The starting design was an antibody Fv directed at an HTH LytTR-type domain-containing protein from Lachnospiraceae.

Target: MRVRIEIEPELPEDEVIIRCRKVEEHILKLQQMAVDSGPGDSCIALQSGDTKYYVPLAQLLFFETEGKLVQAHTADRLYLTDRKLYELEESLPGSFMRISKSTIVNLDHIYSITRNLTASSIVEFYGTAKKVYVSRNYYKALTERLGEKRRKI

Starting design: VH: EVQLVESGGGLVQPGGSLRLSCAASGFTISKYEMHWVRQAPGKGLEWVASILVYAGGTSYADSVKGRFTISADTSKNTAYLQMNSLRAEDTAVYYCARDPVGTSFGREPTGALDYWGQGTLVTVSS VL: DIQMTQSPSSLSASVGDRVTITCRASQSIGDWLAWYQQKPGKAPKLLIYSADDLESGVPSRFSGSRSGTDFTLTISSLQPEDFATYYCQQSDHIGDPYTFGQGTKVEIK

Computed backbone of the complex, before any changes:
Amino acid sequence: MRVRIEIEPELPEDEVIIRCRKVEEHILKLQQMAVDSGPGDSCIALQSGDTKYYVPLAQLLFFETEGKLVQAHTADRLYLTDRKLYELEESLPGSFMRISKSTIVNLDHIYSITRNLTASSIVEFYGTAKKVYVSRNYYKALTERLGEKRRKI
Amino acid sequence: EVQLVESGGGLVQPGGSLRLSCAASGFTISKYEMHWVRQAPGKGLEWVASILVYAGGTSYADSVKGRFTISADTSKNTAYLQMNSLRAEDTAVYYCARDPVGTSFGREPTGALDYWGQGTLVTVSS
Amino acid sequence: DIQMTQSPSSLSASVGDRVTITCRASQSIGDWLAWYQQKPGKAPKLLIYSADDLESGVPSRFSGSRSGTDFTLTISSLQPEDFATYYCQQSDHIGDPYTFGQGTKVEIK
């Protein structure tokens, strides 16, 4: 299978074109991967009790380890996942960023950062009292990423 | 195989400076958190500093903050500890160690130091 | 900073004895605790990470446990090669200063 990327800056949105002789199962898998990569529609399967939920990534504020478990948080709910933070870090879109050994945050939901020069800093979110901490080792990277995503008015 | 080799230790007077090196092989330091840990003669272990190169972050123990600087040169796969304004209480064996961070081993960060060098002795004495 | 209080500071034991070493954290650290063994003139060696996970190549006679902020290293049947100094270490999972316990020297009775 030959693969190439064509850069066309004038495109109104990114597109994926699959040229094939026949539509077979491996082609359908590639199509589904392209659909799943689309912005705003991606969901992740999460657990609460005996129930599996398909939660839009846009609703997630952060993932955080608690002992042996990984929690996924929205503004008002807590879910579990069997995926590890390093696996999530590899698969989540660029709006998510690891900010400590224990936490991946959704940059789009950050309301404020309260800097602590001697320890971890506090990250707060829009519309909720939930908070997480950014380590000193990740602080600079976090503030640089937020500066890139958010322009001053 | 994974190896960490420290160098640059020696005898120095109070107020002096030394630069320690930690040459790494068998892995890429930019994907790890690199640490310096020291042990004064007959004493326990004391964490000194860490660096996480790809995130641009450093951390220091209060006892060395403002005097020591941890850095890395990824082209040489080497971490450094610049020690300035040395004091007698800085006399110790200095170990380089690593903490796996990120995905290069398919392993969650644990905050544990899984590989250590053999150390280099720094003696601060007049 | 999080202080790690390790006890006892030393103990004497015979080959075959069950040995227990404890560490207490000054605040909650979850499971972010490691245990190290150090023999004279050598670098420390990782035994246990994440409170109770055995590092590859470490004998199964070593085990770790946690109860709240109290952590325990157990050697179920002490062997001649286990006479060493043992350290606990926390790595605040939020991520900045690492701290070690004072060490426990295990000696031949």

Numbering runs sequentially along each chain. All structures and binding effects described here were computed, not measured.

Heavy-chain CDR-H2 lay against target Asn137 and Tyr138, while CDR-H3 reached target Leu85, Tyr86, Glu90 and Arg98. Target Lys101 sat between the chains, forming salt bridges with heavy-chain Glu33 and Asp99 and meeting light-chain Trp32 and Tyr98. Light-chain Asp52 and Asp53 paired with target Lys68.

## Step 1

Heavy-chain Gly57Asn was combined with light-chain Asp52Ser. The glycine had grazed target Arg136 and Asn137, and the aspartate had bridged to target Lys68. The pair was predicted to impair binding severely, and no reliable pose emerged. Crowding in CDR-H2 or the missing charge could have been responsible.

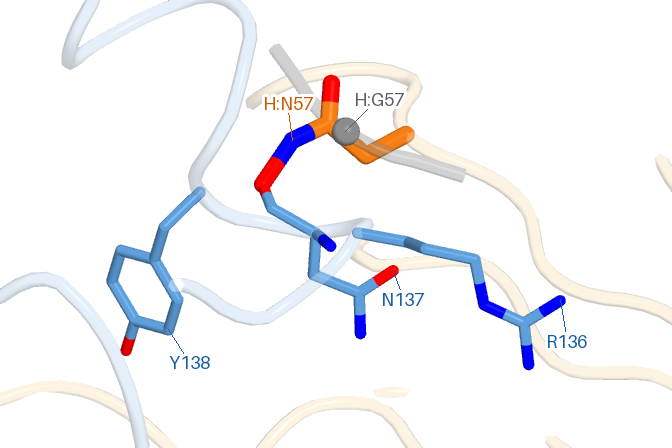
Heavy-chain Gly57Asn near target Arg136, Asn137 and Tyr138, with old side chains gray, new ones orange and target residues blue. In every panel, a dashed line is a polar contact in that particular model; some don't hold up in repeat predictions, and the text doesn't count them.

## Step 2

Heavy-chain Gly56Ser and Thr58Ile replaced a glycine skimming target Lys140 and a threonine whose backbone hydrogen-bonded to target Asn137. The variant ranked level with the incumbent, still the starting design. Ser56 rested against Lys140, and Ile58 kept the bond, which plausibly needed no particular side chain. Heavy-chain Gly106 lost its bond to target Tyr86.

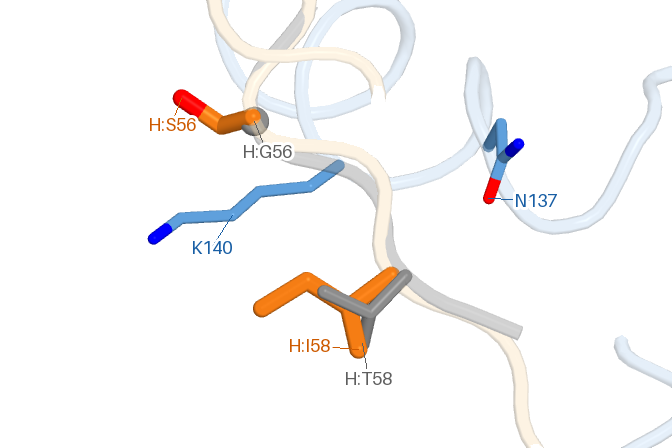
Heavy-chain Thr58Ile and Gly56Ser with target Asn137 and Lys140.

## Step 3

Heavy-chain Ser50Asp came with heavy-chain Glu108Ile. The serine had hydrogen-bonded to target Asn137; the glutamate had bonded to the backbone of target Leu85 and Tyr86 and bridged to Arg98. This design underperformed badly in silico and could not be placed with confidence. Isoleucine cannot make those polar interactions, though a new charge beside Asn137 may also have hurt.

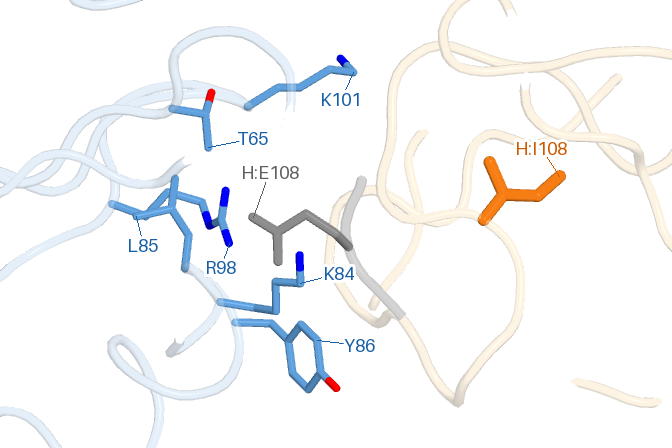
Heavy-chain Glu108Ile, laid onto the earlier pose, near target Leu85, Tyr86 and Arg98.

## Step 4

Heavy-chain Gly106Leu altered a residue bonded through its backbone to target Tyr86, and heavy-chain Glu108Asp shortened the acid engaging target Leu85, Tyr86 and Arg98. The modelled interface improved, making this the incumbent. Leu106 kept the backbone bond and leaned against Tyr86. Asp108 no longer packed against Tyr86 but retained the hydrogen bonds and salt bridge. Added nonpolar contact or a less flexible acid might explain the gain.

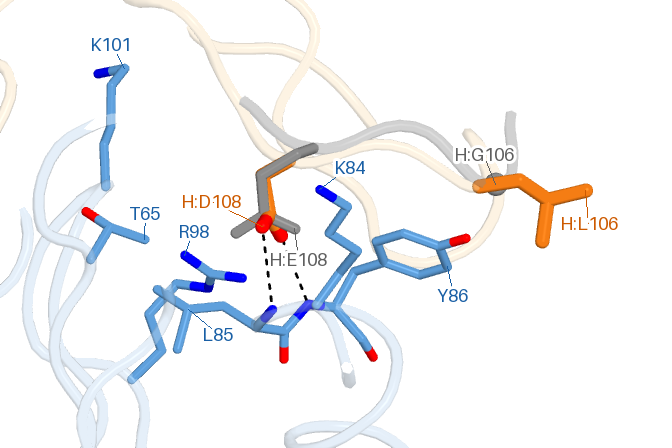
Heavy-chain Glu108Asp and Gly106Leu with target Leu85, Tyr86 and Arg98.

## Step 5

Heavy-chain Phe105Gly removed a ring with no lasting target contact, and heavy-chain Arg107Glu reversed a charge that brushed target Tyr86. Predicted binding was essentially unchanged, so the incumbent stayed. Both new residues made only glancing contact. Elsewhere, heavy-chain Gly57 gained a backbone bond to target Asn137 while heavy-chain Leu106 left Tyr86, and such shifts may have cancelled.

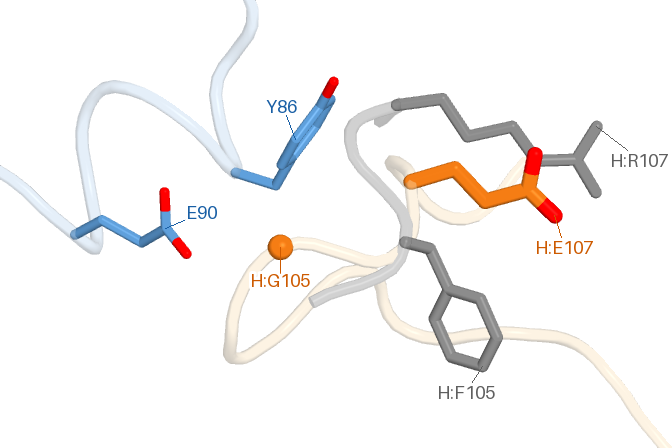
Heavy-chain Phe105Gly and Arg107Glu near target Tyr86 and Glu90, with the old binder laid onto the new pose.

## Step 6

Heavy-chain Arg107Glu, at the fringe of target Tyr86, was paired with light-chain Ser91Tyr, where the serine had no consistent target contact. The variant ranked far worse, without a dependable pose. The old contacts offered no explanation, and neither replacement could be blamed alone.

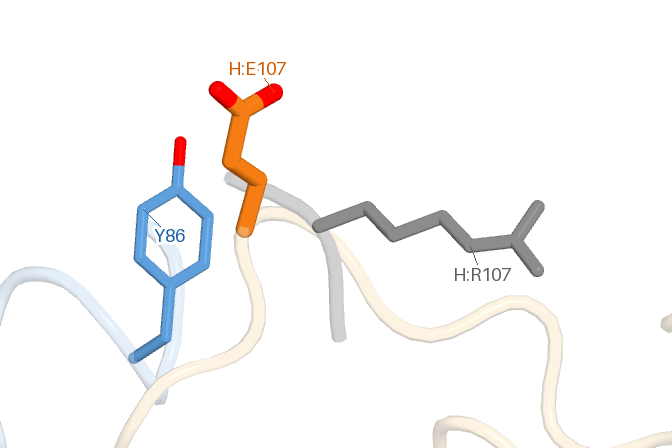
Heavy-chain Arg107Glu beside target Tyr86.

## Step 7

Heavy-chain Lys31Arg, at a position clear of the target, accompanied heavy-chain Arg107Glu, again at the edge of target Tyr86. Together they underperformed in silico. Neither made new contacts, but heavy-chain Ser59 lost its backbone bond to target Asn137, and heavy-chain Thr103 and Leu106 withdrew from target Glu90 and Tyr86, respectively. The cost was probably indirect.

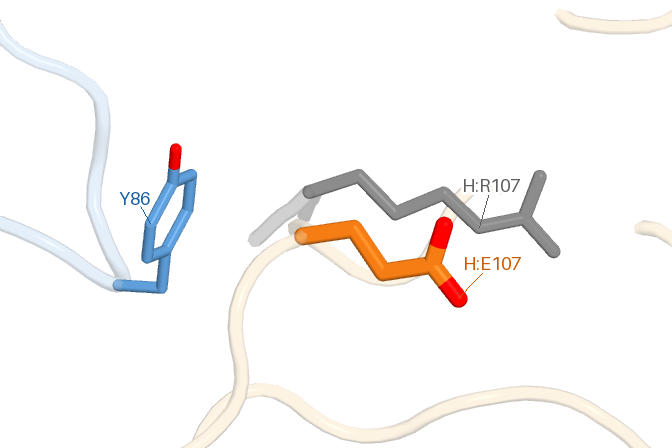
Heavy-chain Arg107Glu and target Tyr86.

## Step 8

Heavy-chain Gly57Arg enlarged the glycine bordering target Asn137, while heavy-chain Asp99Ser removed a salt bridge to target Lys101. The modelled interface deteriorated sharply, leaving the pose uncertain. Arginine may not have fitted so near the target, and serine could not balance the lysine's charge.

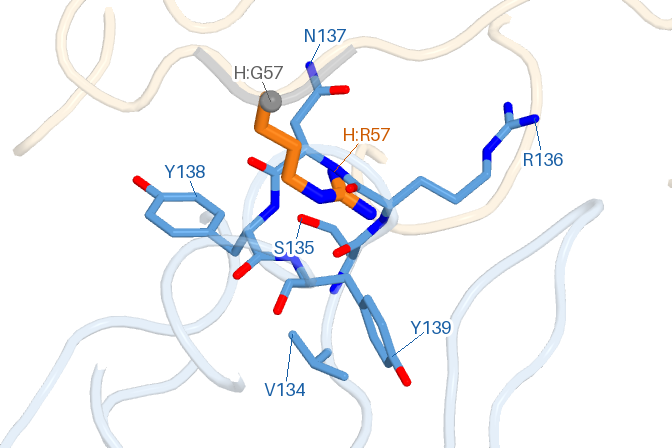
Heavy-chain Gly57Arg, laid onto the earlier pose, near target Arg136, Asn137 and Tyr138.

## Step 9

Heavy-chain Val101Trp and Asp108Gln replaced a valine just reaching target Lys101 and the acid holding target Arg98 and the Leu85–Tyr86 backbone. A large loss of binding was predicted, with no trustworthy pose. Like isoleucine earlier, glutamine lacked the negative charge, although the bulky tryptophan could equally have disrupted the fit.

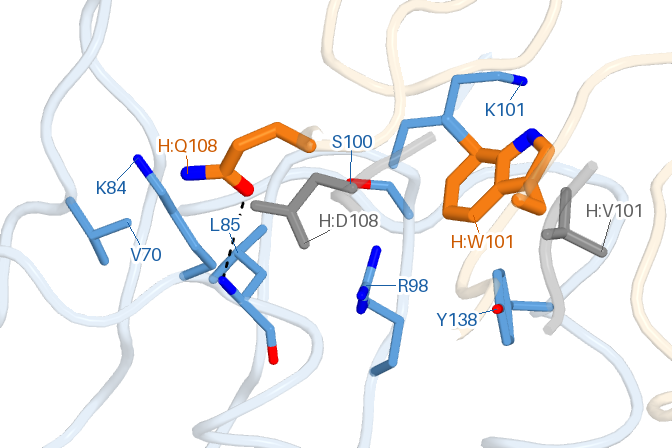
Heavy-chain Asp108Gln and Val101Trp among target Leu85, Arg98, Lys101 and Tyr138.

## Step 10

Heavy-chain Leu106Gly removed the side chain resting on target Tyr86, and light-chain Pro97Ile changed a residue faintly touching target Arg136. The result outperformed the incumbent in silico and succeeded it. Gly106 kept its backbone bond, heavy-chain Asp108 now packed against Tyr86, and Ile97 remained peripheral. The leucine thus appeared dispensable. Losing the proline may have let CDR-L3 relax, though the contacts did not establish this.

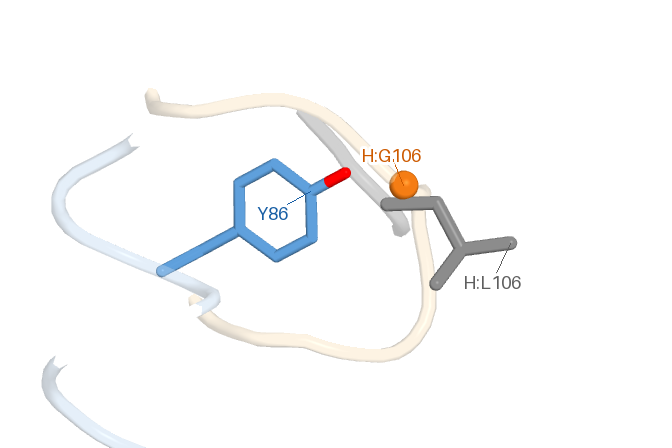
Heavy-chain Leu106Gly beside target Tyr86.

## Step 11

Heavy-chain Leu52His and Ser59Leu replaced a leucine lying against target Asn137 and Tyr138 and a serine hydrogen-bonded to Asn137. The design ranked much worse. His52 added a hydrogen bond to Tyr138 and Leu59 met target Arg136, but heavy-chain positions 50, 58 and 59 all lost their bonds to Asn137. The new contacts apparently could not compensate for that network.

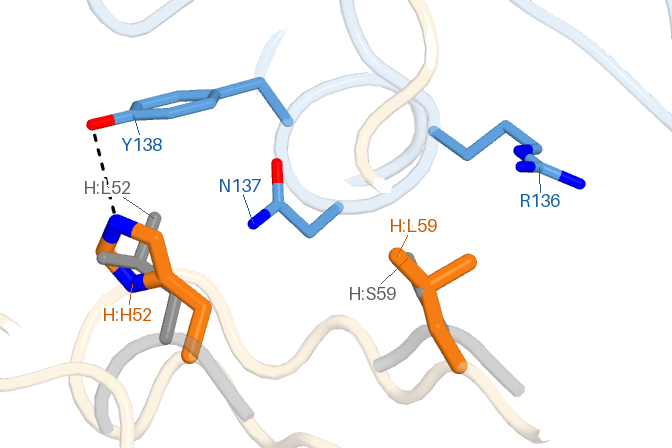
Heavy-chain Leu52His and Ser59Leu with target Arg136, Asn137 and Tyr138.

## Step 12

Heavy-chain Gly57Pro and light-chain Asp31Ser changed residues in slight contact with target Asn137 and Gly67, respectively. They were predicted to impair binding greatly. Ser31 stayed marginal, and light-chain Arg66 gained a salt bridge to target Glu66. Pro57 pressed against Asn137, whose bonds to heavy-chain Ser50, Thr58 and Ser59 disappeared. Alongside the asparagine and arginine variants, this suggested that position 57 needed glycine's small size or backbone freedom.

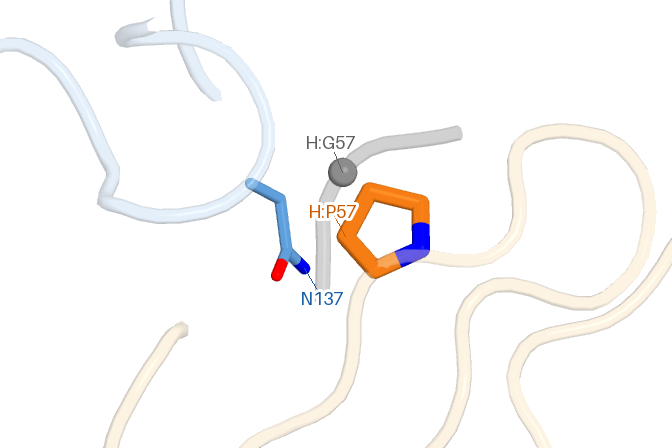
Heavy-chain Gly57Pro beside target Asn137.

## Step 13

Heavy-chain Val53Thr was joined by light-chain Ser91Tyr; neither old residue had persistently touched the target. The pair was predicted to improve binding and became the incumbent. Thr53 remained out of contact, while Tyr91 settled against target Lys101, and light-chain His93 and Ile94 gained backbone bonds to target Ser120. An aromatic ring plausibly suited the lysine's long, charged side chain. However, the same tyrosine had appeared in step 6's much poorer variant, so any benefit seemed to depend on context.

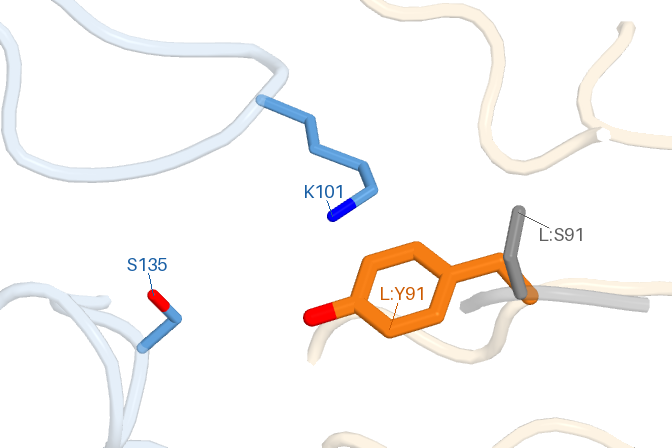
Light-chain Ser91Tyr with target Lys101 and Ser135.

## Step 14

Heavy-chain Arg107Glu returned with light-chain Gly95Ser. The arginine had skirted target Tyr86, and the glycine target Thr118 to Ser120 and Arg136. The ranking hardly moved, and the incumbent stood. Both positions stayed marginal, perhaps explaining the tolerance, although heavy-chain Thr103 lost contact with target Tyr86 and Glu90, and light-chain Asp96 with Ser120.

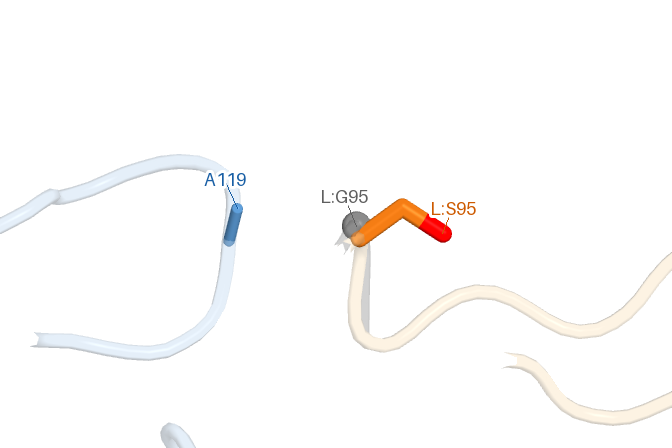
Light-chain Gly95Ser beside target Ala119.

## Step 15

Heavy-chain Val101Pro and Ser104Gly altered residues without stable target contacts in the incumbent. The variant performed comparably in silico and was not kept. Pro101 grazed target Arg98 and Tyr138, and Gly104 target Glu90. Heavy-chain Thr103 exchanged packing against target Tyr86 and Glu90 for a hydrogen bond to Glu89, possibly an even trade.

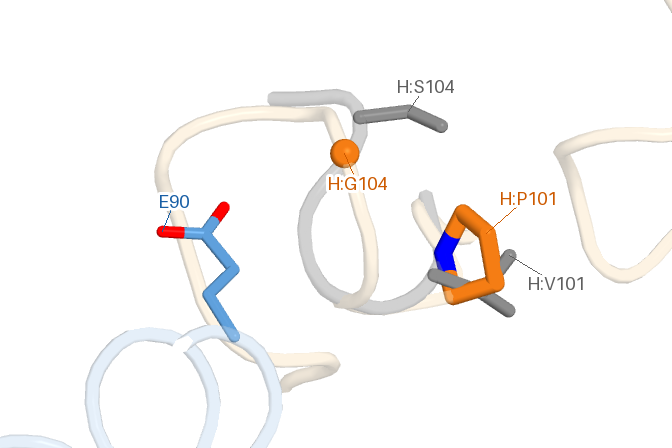
Heavy-chain Val101Pro and Ser104Gly near target Glu90.

## The final design and the target's preferences

The best design came from step 13 and carried heavy-chain Val53Thr and Glu108Asp with light-chain Ser91Tyr and Pro97Ile. It ranked far better than the start, with a confidently modelled interface.

Final design: VH: EVQLVESGGGLVQPGGSLRLSCAASGFTISKYEMHWVRQAPGKGLEWVASILTYAGGTSYADSVKGRFTISADTSKNTAYLQMNSLRAEDTAVYYCARDPVGTSFGRDPTGALDYWGQGTLVTVSS VL: DIQMTQSPSSLSASVGDRVTITCRASQSIGDWLAWYQQKPGKAPKLLIYSADDLESGVPSRFSGSRSGTDFTLTISSLQPEDFATYYCQQYDHIGDIYTFGQGTKVEIK

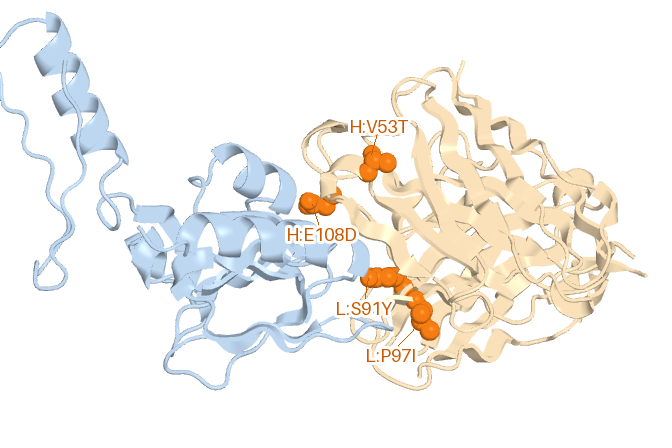
The final complex, with the target pale blue, the binder pale orange and side chains differing from the start as orange spheres.

Because replacements came in pairs, individual roles remained inferences. Around target Asn137, the predictions favored small hydrogen-bonding residues at heavy-chain 50 and 59, glycine at 57, and Leu52 and Tyr54 against neighboring target Tyr138. Target Lys101 was best served by the acids at heavy-chain 33 and 99, with aromatics at light-chain 32, 98 and, in the right context, 91. Target Arg98 and the Leu85–Tyr86 backbone called for an acid at heavy-chain 108, aspartate in the best design. Light-chain Asp52 and Asp53 complemented target Lys68, and light-chain Asp96 paired with target Arg136.

Heavy-chain 56, 58 and 104 to 106 appeared more permissive, while reversing the charge at 107 never accompanied a gain. The predictions argued against replacing heavy-chain Gly57, trading the hydrogen bonds around target Asn137 for bulk, or neutralizing the acids that faced the target's lysines and Arg98.